The target was acyl carrier protein from Planctomycetota.

Target sequence: MALAQEEIFEKVQAALVDALGVDDDEVTRPATLVGDLGAESIDFLDIVFKLEKSFDITIPREELSPEDILTNSQYVQDGVVTADGMAELKRRMPWADLSEFEKSPRVQDFGNLLTVGDLCNYVGSKVGE

Starting minibinder sequence: GEGIYDPALEKELIDTIYDMYANGVTLEELDAAHEEFPRRTAGAPPRFRRKMREAFDEVEKKMQ

Co-folded model of the target and the binder:
């Protein structure tokens, strides 16, 4: 259990170092992909490709970024995720820690919520299938 | 300005590349994208253009 999770982390770390050009010691589980590691939109595509190859899995983009929720006026009003929107995000992303985002759930901050740890949890859920 | 590149176009292009990778495309569609994407991103940061080109190469490899 612990060893398998460390293997996931090491492979995710390698993919992030390769895609983002960061140092491996910058890649920690609490580090955010955007805010701490500087990922841009195009980098997520590169990261996905690298993870799919490294783990031999398929990563549908909508699982990492639920755009249908974030652009739906039922779930977002005045740039803020509604209670219904938050419930749907939690249902779609059980692997992600949304607790801090929920305190002030602005859509503009959604892109910065994902951490390396969240990504590892996502990958762990996929390789167990 | 009024050039080819803007951030909304960036998302569209990224979505298009991912769709081609996930679902496959015809050689005609790939050739068309190969002509169109460099032109549409002429004003984009060099890093974005390079990473887009690399991602497009991955689509091409998957087709072969």
């Amino acid at each position: 259990m612990a060893l398998a999770q460390e293997e996931i982390f090491e492979k995710v770390q390698a993919a992030l170092v390769d895609a983002l050009g960061v140092d491996d010691d910058e890649v920690t589980r609490p580090a955010t992909l955007v805010g701490d590691l500087g990922a841009e939109s195009i980098d997520f595509l590169d990261i996905v490709f690298k993870l799919e190859k490294s783990f031999d899995i398929t990563i549908p983009r909508e699982e990492l970024s639920p755009e249908d929720i974030l652009t739906n006026s039922q779930y977002v009003q005045d740039g803020v995720v509604t209670a219904d929107g938050m419930a749907e995000l939690k249902r779609r992303m059980p692997w992600a820690d949304l607790s801090e985002f929920e305190k002030s759930p602005r859509v503009q901050d959604f892109g910065n919520l994902l951490t390396v740890g969240d990504l590892c949890n996502y990958v762990g859920s996929k390789v167990g299938e | 300005g009024e050039g080819i590149y803007d951030p909304a176009l960036e998302k569209e292009l990224i979505d298009t590349i991912y769709d081609m990778y996930a679902n496959g495309v015809t050689l005609e569609e790939l050739d068309a994208a190969h002509e169109e994407f460099p032109r549409r991103t002429a004003g984009a940061p060099p890093r974005f253009r390079r990473k887009m080109r690399e991602a497009f190469d991955e689509v091409e490899k998957k087709m072969q």

All structures and binding outcomes described here were computed, and none has been checked by experiment.

The first design put asparagine in place of the binder's Arg47 and leucine in place of its Phe48, and it was predicted to bind far worse than the start. From helix 3, Arg47 had formed salt bridges with the target's Glu40 and Asp43, which the short, neutral asparagine hardly reached. Leucine still lay against target Ile42, as the phenylalanine had, while binder Tyr18 lost a hydrogen bond to the target backbone. The missing charge pairing was a plausible cause, though the two changes could not be separated.

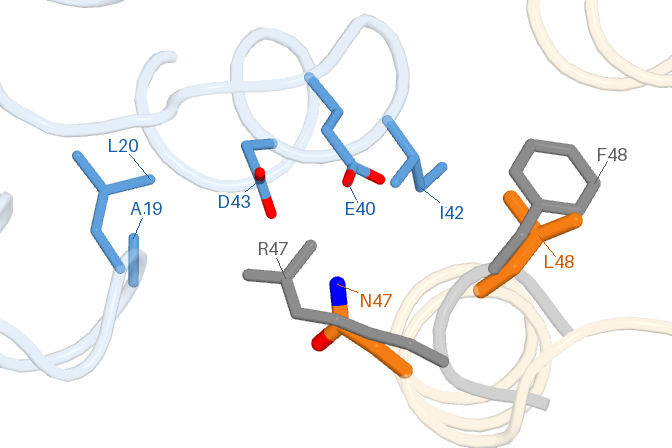
Asparagine in place of Arg47 and leucine in place of Phe48, with old side chains gray, new ones orange, and target residues, including Glu40, Ile42 and Asp43, blue. Dashes in these pictures mark polar contacts in a single prediction; only those that persist from model to model count as bonds in the text.

Isoleucine in place of Tyr18, again with leucine in place of Phe48, ranked far lower than the start. Tyr18, on helix 1, had rested against the target's Leu45, Val48 and Arg61 and hydrogen-bonded to the backbone of its Ile59. Isoleucine has neither the ring nor the hydroxyl for that role, but this binder could not be placed reliably, so its contacts were unknown. The start remained the best design so far.

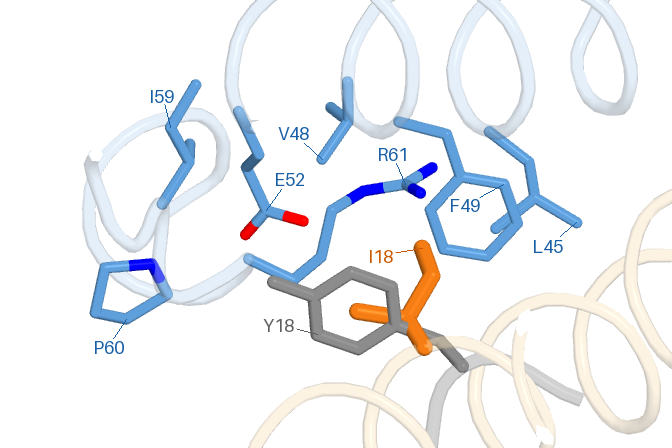
Isoleucine in place of Tyr18, shown with target residues including Leu45, Val48, Ile59 and Arg61.

With tryptophan in place of Tyr18 and lysine in place of Tyr21, predicted binding improved. Tryptophan kept the packing against the target's Leu45, Val48 and Arg61, and its larger ring also reached Phe44. Tyr21 had simply leaned on target Phe49. Lysine preserved that contact, paired with the target's Glu52 and took over the hydrogen bond to the Ile59 backbone. Elsewhere, binder Lys62 engaged target Phe49 and Glu52, and binder Met52 met target Ile42, although Arg47 lost its bridge to target Glu40. Broader hydrophobic cover and new charge pairing may both have helped, and both changes were carried forward.

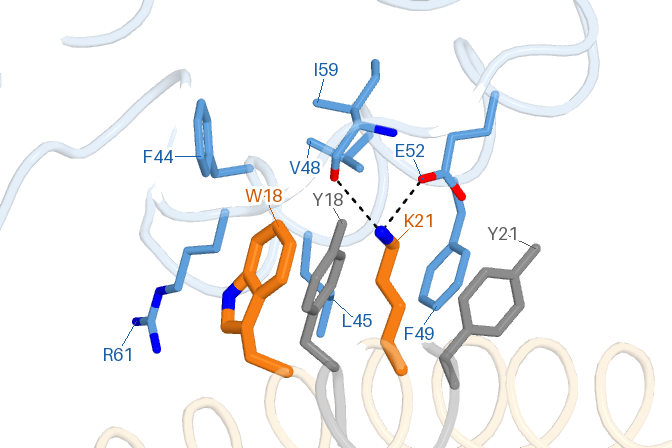
Tryptophan in place of Tyr18 and lysine in place of Tyr21, with target residues including Phe44, Leu45, Phe49, Glu52 and Ile59.

Alanine in place of Leu13 left predicted binding essentially unchanged. Neither side chain at this helix 1 position held a steady contact with the target, and nonpolar contacts elsewhere shifted in both directions. The interface seemed indifferent to the smaller residue, and leucine stayed.

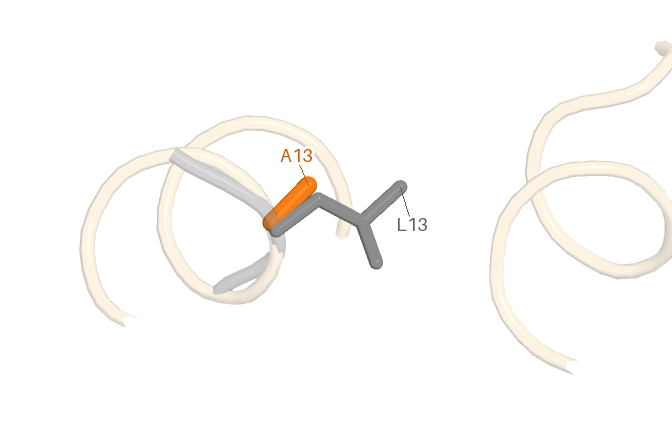
Alanine in place of Leu13, with no target residue near enough to be drawn.

A design with tyrosine in place of Lys21 and histidine in place of Arg47 was expected to be a weaker binder than the best design so far. Each change traded a salt bridge for a hydrogen bond and some packing, with target Glu52 in the first case and target Asp43 in the second. The bond to the target's Ile59 backbone also went, as did the contacts of binder Lys62. These carboxylates probably favored fully charged partners, though neither change was tested alone.

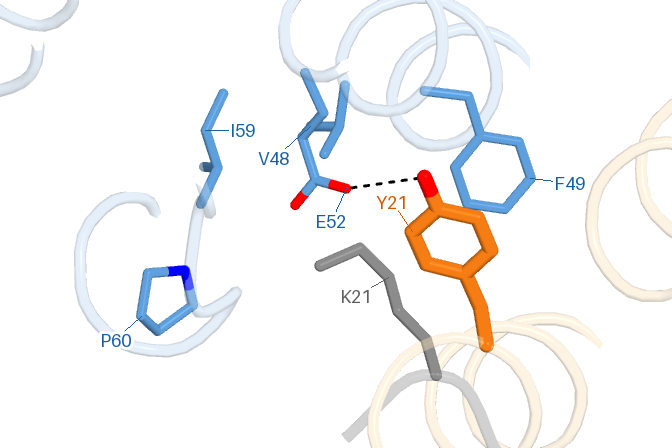
Tyrosine in place of Lys21, with target residues including Phe49, Glu52 and Ile59.

Histidine in place of Trp18 was predicted to bind worse. The smaller, more polar ring still met the target's Leu45 and Arg61 but no longer reached its Phe44 or Val48. As a single change, this was the cleanest sign that the patch preferred a broad hydrophobic surface at binder position 18.

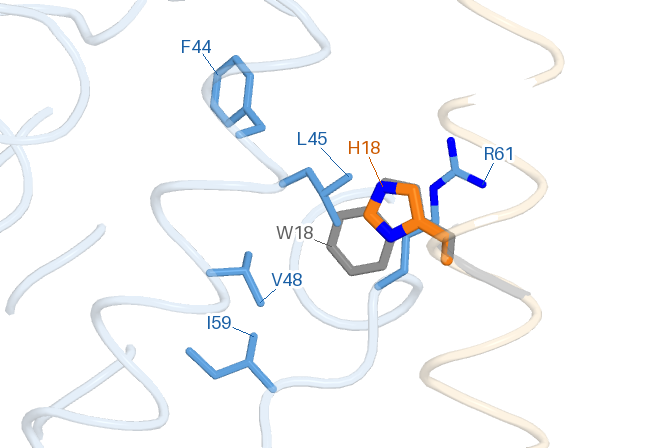
Histidine in place of Trp18, with target residues including Phe44, Leu45, Val48 and Arg61.

Glutamate in place of Lys21, together with arginine in place of Lys51, was expected to reduce affinity sharply. Glu21 still touched target Phe49, but it set a negative charge beside the target's Glu52, and binder Lys62 lost its hold on both residues. On helix 3, Lys51 had bridged the target's Asp43 and Asp46 and bonded to the backbone of its Ala19. Of those polar links, arginine kept only the one to Asp46. A new bridge from binder Lys11 to target Glu67 did not compensate, and charge repulsion was a likely part of the cost.

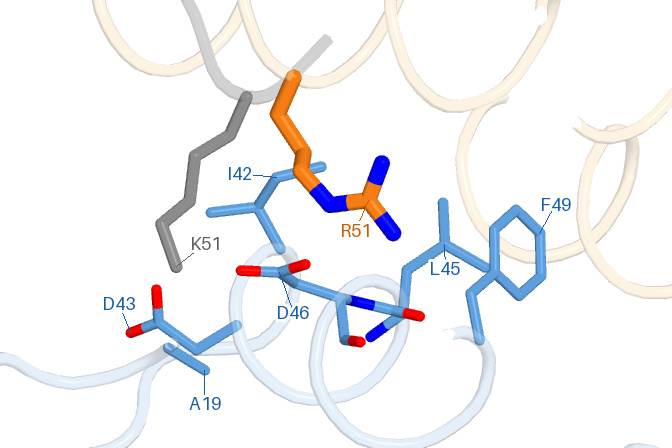
Arginine in place of Lys51, with target residues including Ala19, Ile42, Asp43 and Asp46.

Arginine in place of Tyr5 was expected to enhance affinity. The tyrosine, in a loop near the binder's N terminus, had made no lasting contact with the target, whereas arginine formed a salt bridge with target Glu40. A long, positive side chain suited that acidic loop residue, although the gain could have come either from the bridge or from removing the tyrosine. This became the best design so far.

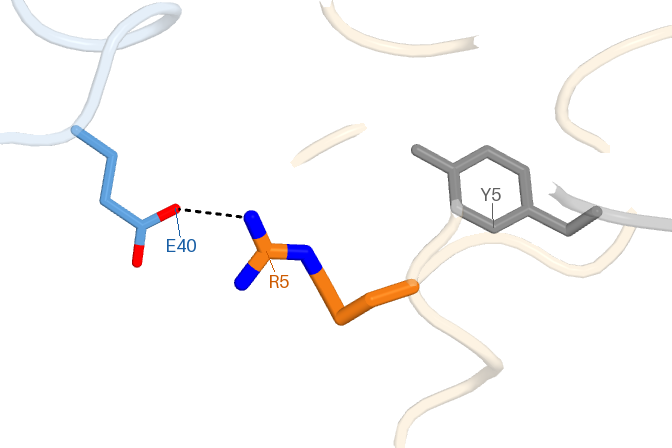
Arginine in place of Tyr5 near target Glu40, with the old binder laid onto the new pose.

Phenylalanine in place of Glu58 ranked about level with that design. The glutamate, on helix 3, had lain against the target's Phe49 and paired with its Lys53. Phenylalanine kept the packing and gave up the salt bridge, while binder Ala55 also came against Phe49. Either the bridge was worth little or the added packing offset it, and the change was not kept.

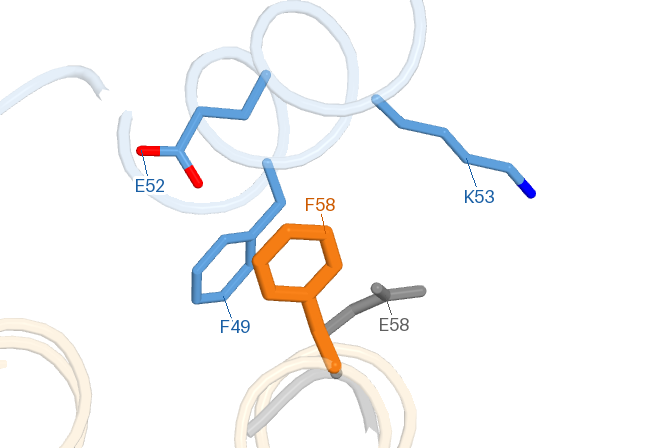
Phenylalanine in place of Glu58, with the target's Phe49, Glu52 and Lys53.

Proline in place of Glu2, with threonine in place of Pro38, ranked higher. Neither position, one in the N-terminal loop and the other in helix 2, had a steady target contact before or after. Binder Met52 merely slipped away from target Ile42, so the contacts did not explain the gain. Proline can stiffen a loop and tends to disrupt a helix, making an effect on the binder's own fold conceivable. Both changes were carried forward.

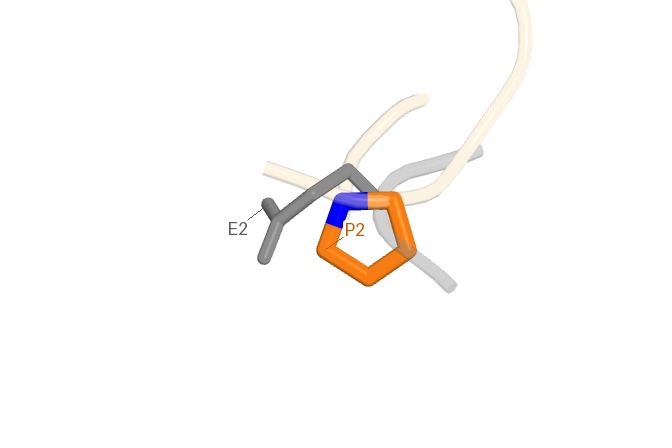
Proline in place of Glu2, with no target residue close enough to appear.

With lysine in place of Arg5 and leucine in place of Lys21, predicted binding was reduced. Lys5 did not maintain the bridge to target Glu40. Leucine still covered the target's Phe49 but had no polar group to offer its Glu52 or Ile59 backbone, and binder Ile17 lost contact with Phe49. This suggested that hydrophobic packing alone was insufficient at position 21, though the loop change could have contributed.

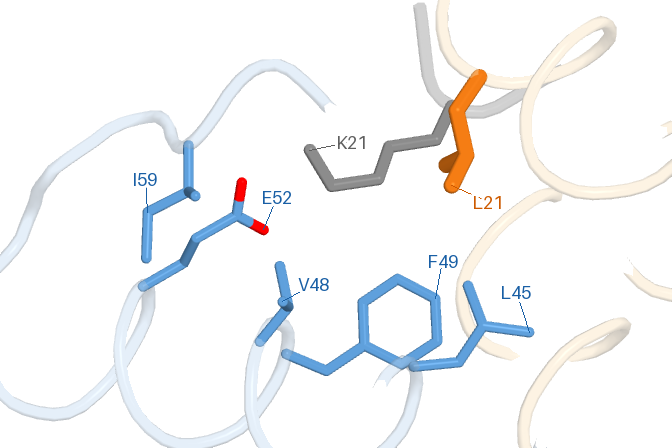
Leucine in place of Lys21, with target residues including Phe49, Glu52 and Ile59.

Isoleucine in place of Arg5 was predicted to bind about as well as the best design so far. It gave up the bridge to target Glu40 and found no stable contact of its own. That bridge therefore looked dispensable, and the earlier gain at this position may have owed more to losing tyrosine. By inference, Leu21 was also the likelier liability in the preceding design. Arginine was retained.

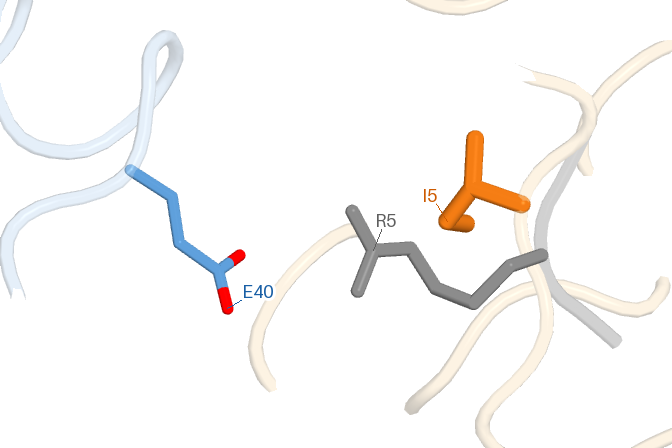
Isoleucine in place of Arg5, shown with target Glu40.

Lysine in place of Arg47, combined with arginine in place of Glu58, ranked lower. Although still positive, the shorter Lys47 only grazed the target's Leu20 and Asp43, and the salt bridge to Asp43 was lost. Arg58 stayed against target Phe49 but brought its charge close to the target's Lys50 and Lys53, where glutamate had offered an opposite one. Binder Arg5 also let go of target Glu40. Lost reach and added repulsion were both reasonable explanations.

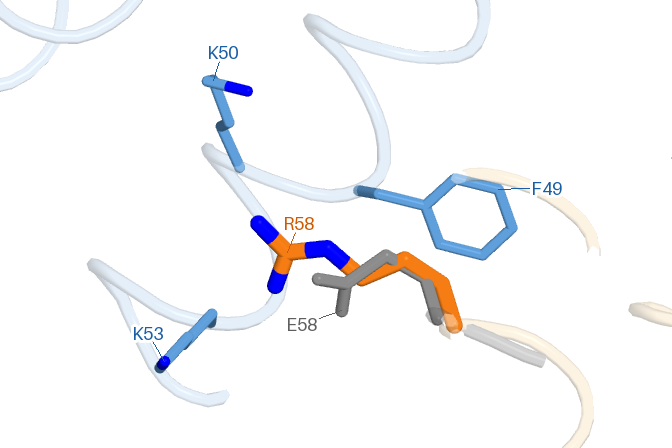
Arginine in place of Glu58, with the target's Phe49, Lys50 and Lys53.

Leucine in place of both Trp18 and Lys62 was expected to give a weaker binder. Like histidine before it, Leu18 met the target's Leu45 and Arg61 but missed its Phe44 and Val48, suggesting that size mattered there as well as hydrophobicity. Near the end of helix 3, Lys62 had lain across target Phe49 and paired with target Glu52, whereas leucine only brushed the ring. The cost could not be divided between the two sites.

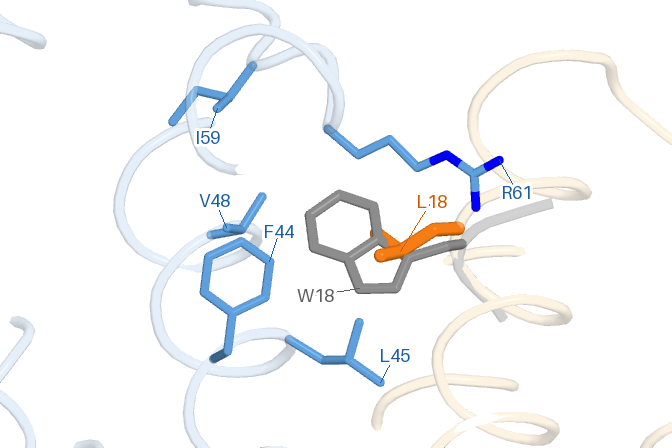
Leucine in place of Trp18, with target residues including Phe44, Leu45, Val48 and Arg61.

Arginine in place of Lys51, this time alone, was predicted to bind worse. Like lysine, it bonded to the target's Ala19 backbone, rested on its Ile42 and bridged its Asp43 and Asp46, so the contacts gave no reason for the drop. The compact ammonium group may simply have fitted among those oxygens better than a broad guanidinium group.

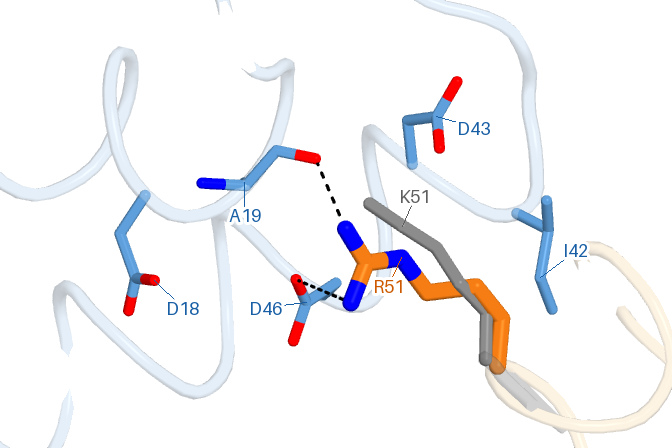
Arginine in place of Lys51, with the target's Asp18, Ala19, Ile42, Asp43 and Asp46.

Isoleucine in place of Val59 and arginine in place of Lys62 made no appreciable difference to predicted binding. Isoleucine settled against target Phe49, which valine had scarcely reached. Arginine preserved lysine's contacts with the target's Phe49 and Glu52 and added a hydrogen bond to the Phe49 backbone. That ring was perhaps already well enough covered, and neither change was adopted.

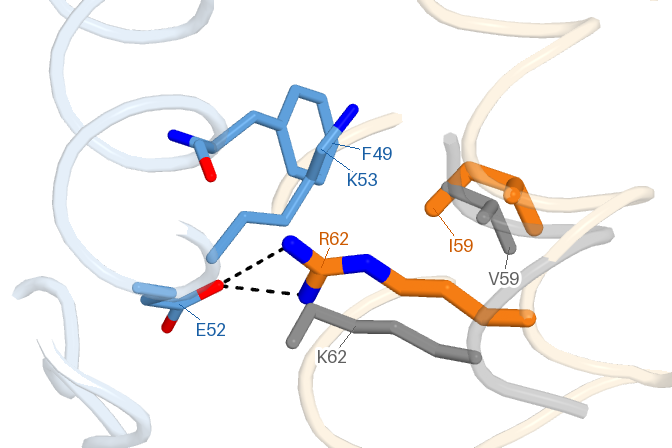
Isoleucine in place of Val59 and arginine in place of Lys62, with the target's Phe49, Glu52 and Lys53.

Valine in place of Glu58 ranked about the same as the best design so far and was not kept. It maintained the contact with target Phe49 and lost the bridge to target Lys53, while binder Lys61 no longer sat near that like charge. As with phenylalanine, a nonpolar side chain seemed an adequate substitute here.

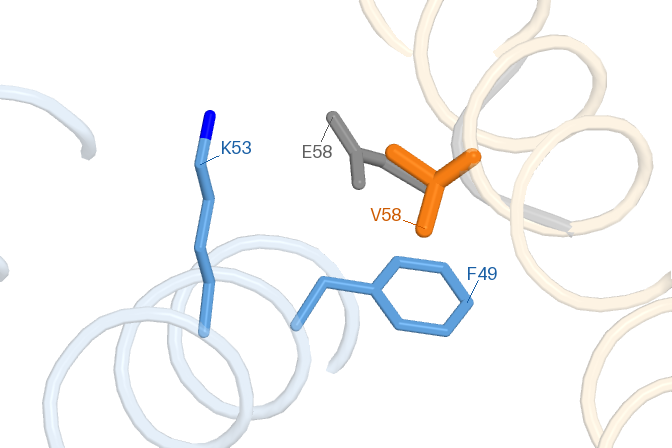
Valine in place of Glu58, with the target's Phe49 and Lys53.

The best design overall carried proline in place of Glu2, arginine in place of Tyr5, tryptophan in place of Tyr18, lysine in place of Tyr21 and threonine in place of Pro38. It ranked far higher than the start, and its interface was predicted with confidence.

Final sequence: GPGIRDPALEKELIDTIWDMKANGVTLEELDAAHEEFTRRTAGAPPRFRRKMREAFDEVEKKMQ

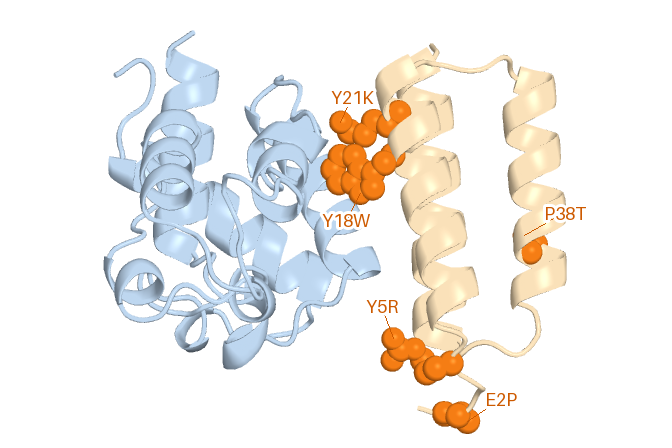
The whole final complex, with the target pale blue, the binder pale orange, and side chains that differ from the start as orange spheres.

Taken together, the predictions favored a binder whose helices 1 and 3 covered the target's hydrophobic stretch from Ile42 to Phe49 and met the surrounding acids with positive charges. Binder position 18 did best with a large aromatic, tryptophan, and position 21 with a lysine that could lie along target Phe49 while reaching Glu52 and the Ile59 backbone. Facing the target's Asp43 and Asp46, the preferred arrangement was arginine at 47 and lysine at 51, while either residue appeared to serve at 62. The binder's Ile14, Ile17 and Phe48 supplied further packing and its Asp15 paired with target Arg61, though none was varied alone. Position 58 accepted glutamate or a nonpolar residue, position 5 accepted arginine or isoleucine, and Pro2 and Thr38 were favored as a pair away from the interface.

The predictions argued against smaller side chains at binder position 18 and against arginine at 51. On the less certain evidence of paired changes, they also disfavored shortening Arg47, putting leucine at 48, removing the positive charge at 21 or 62, and placing like charges beside the target's Glu52 or Lys53.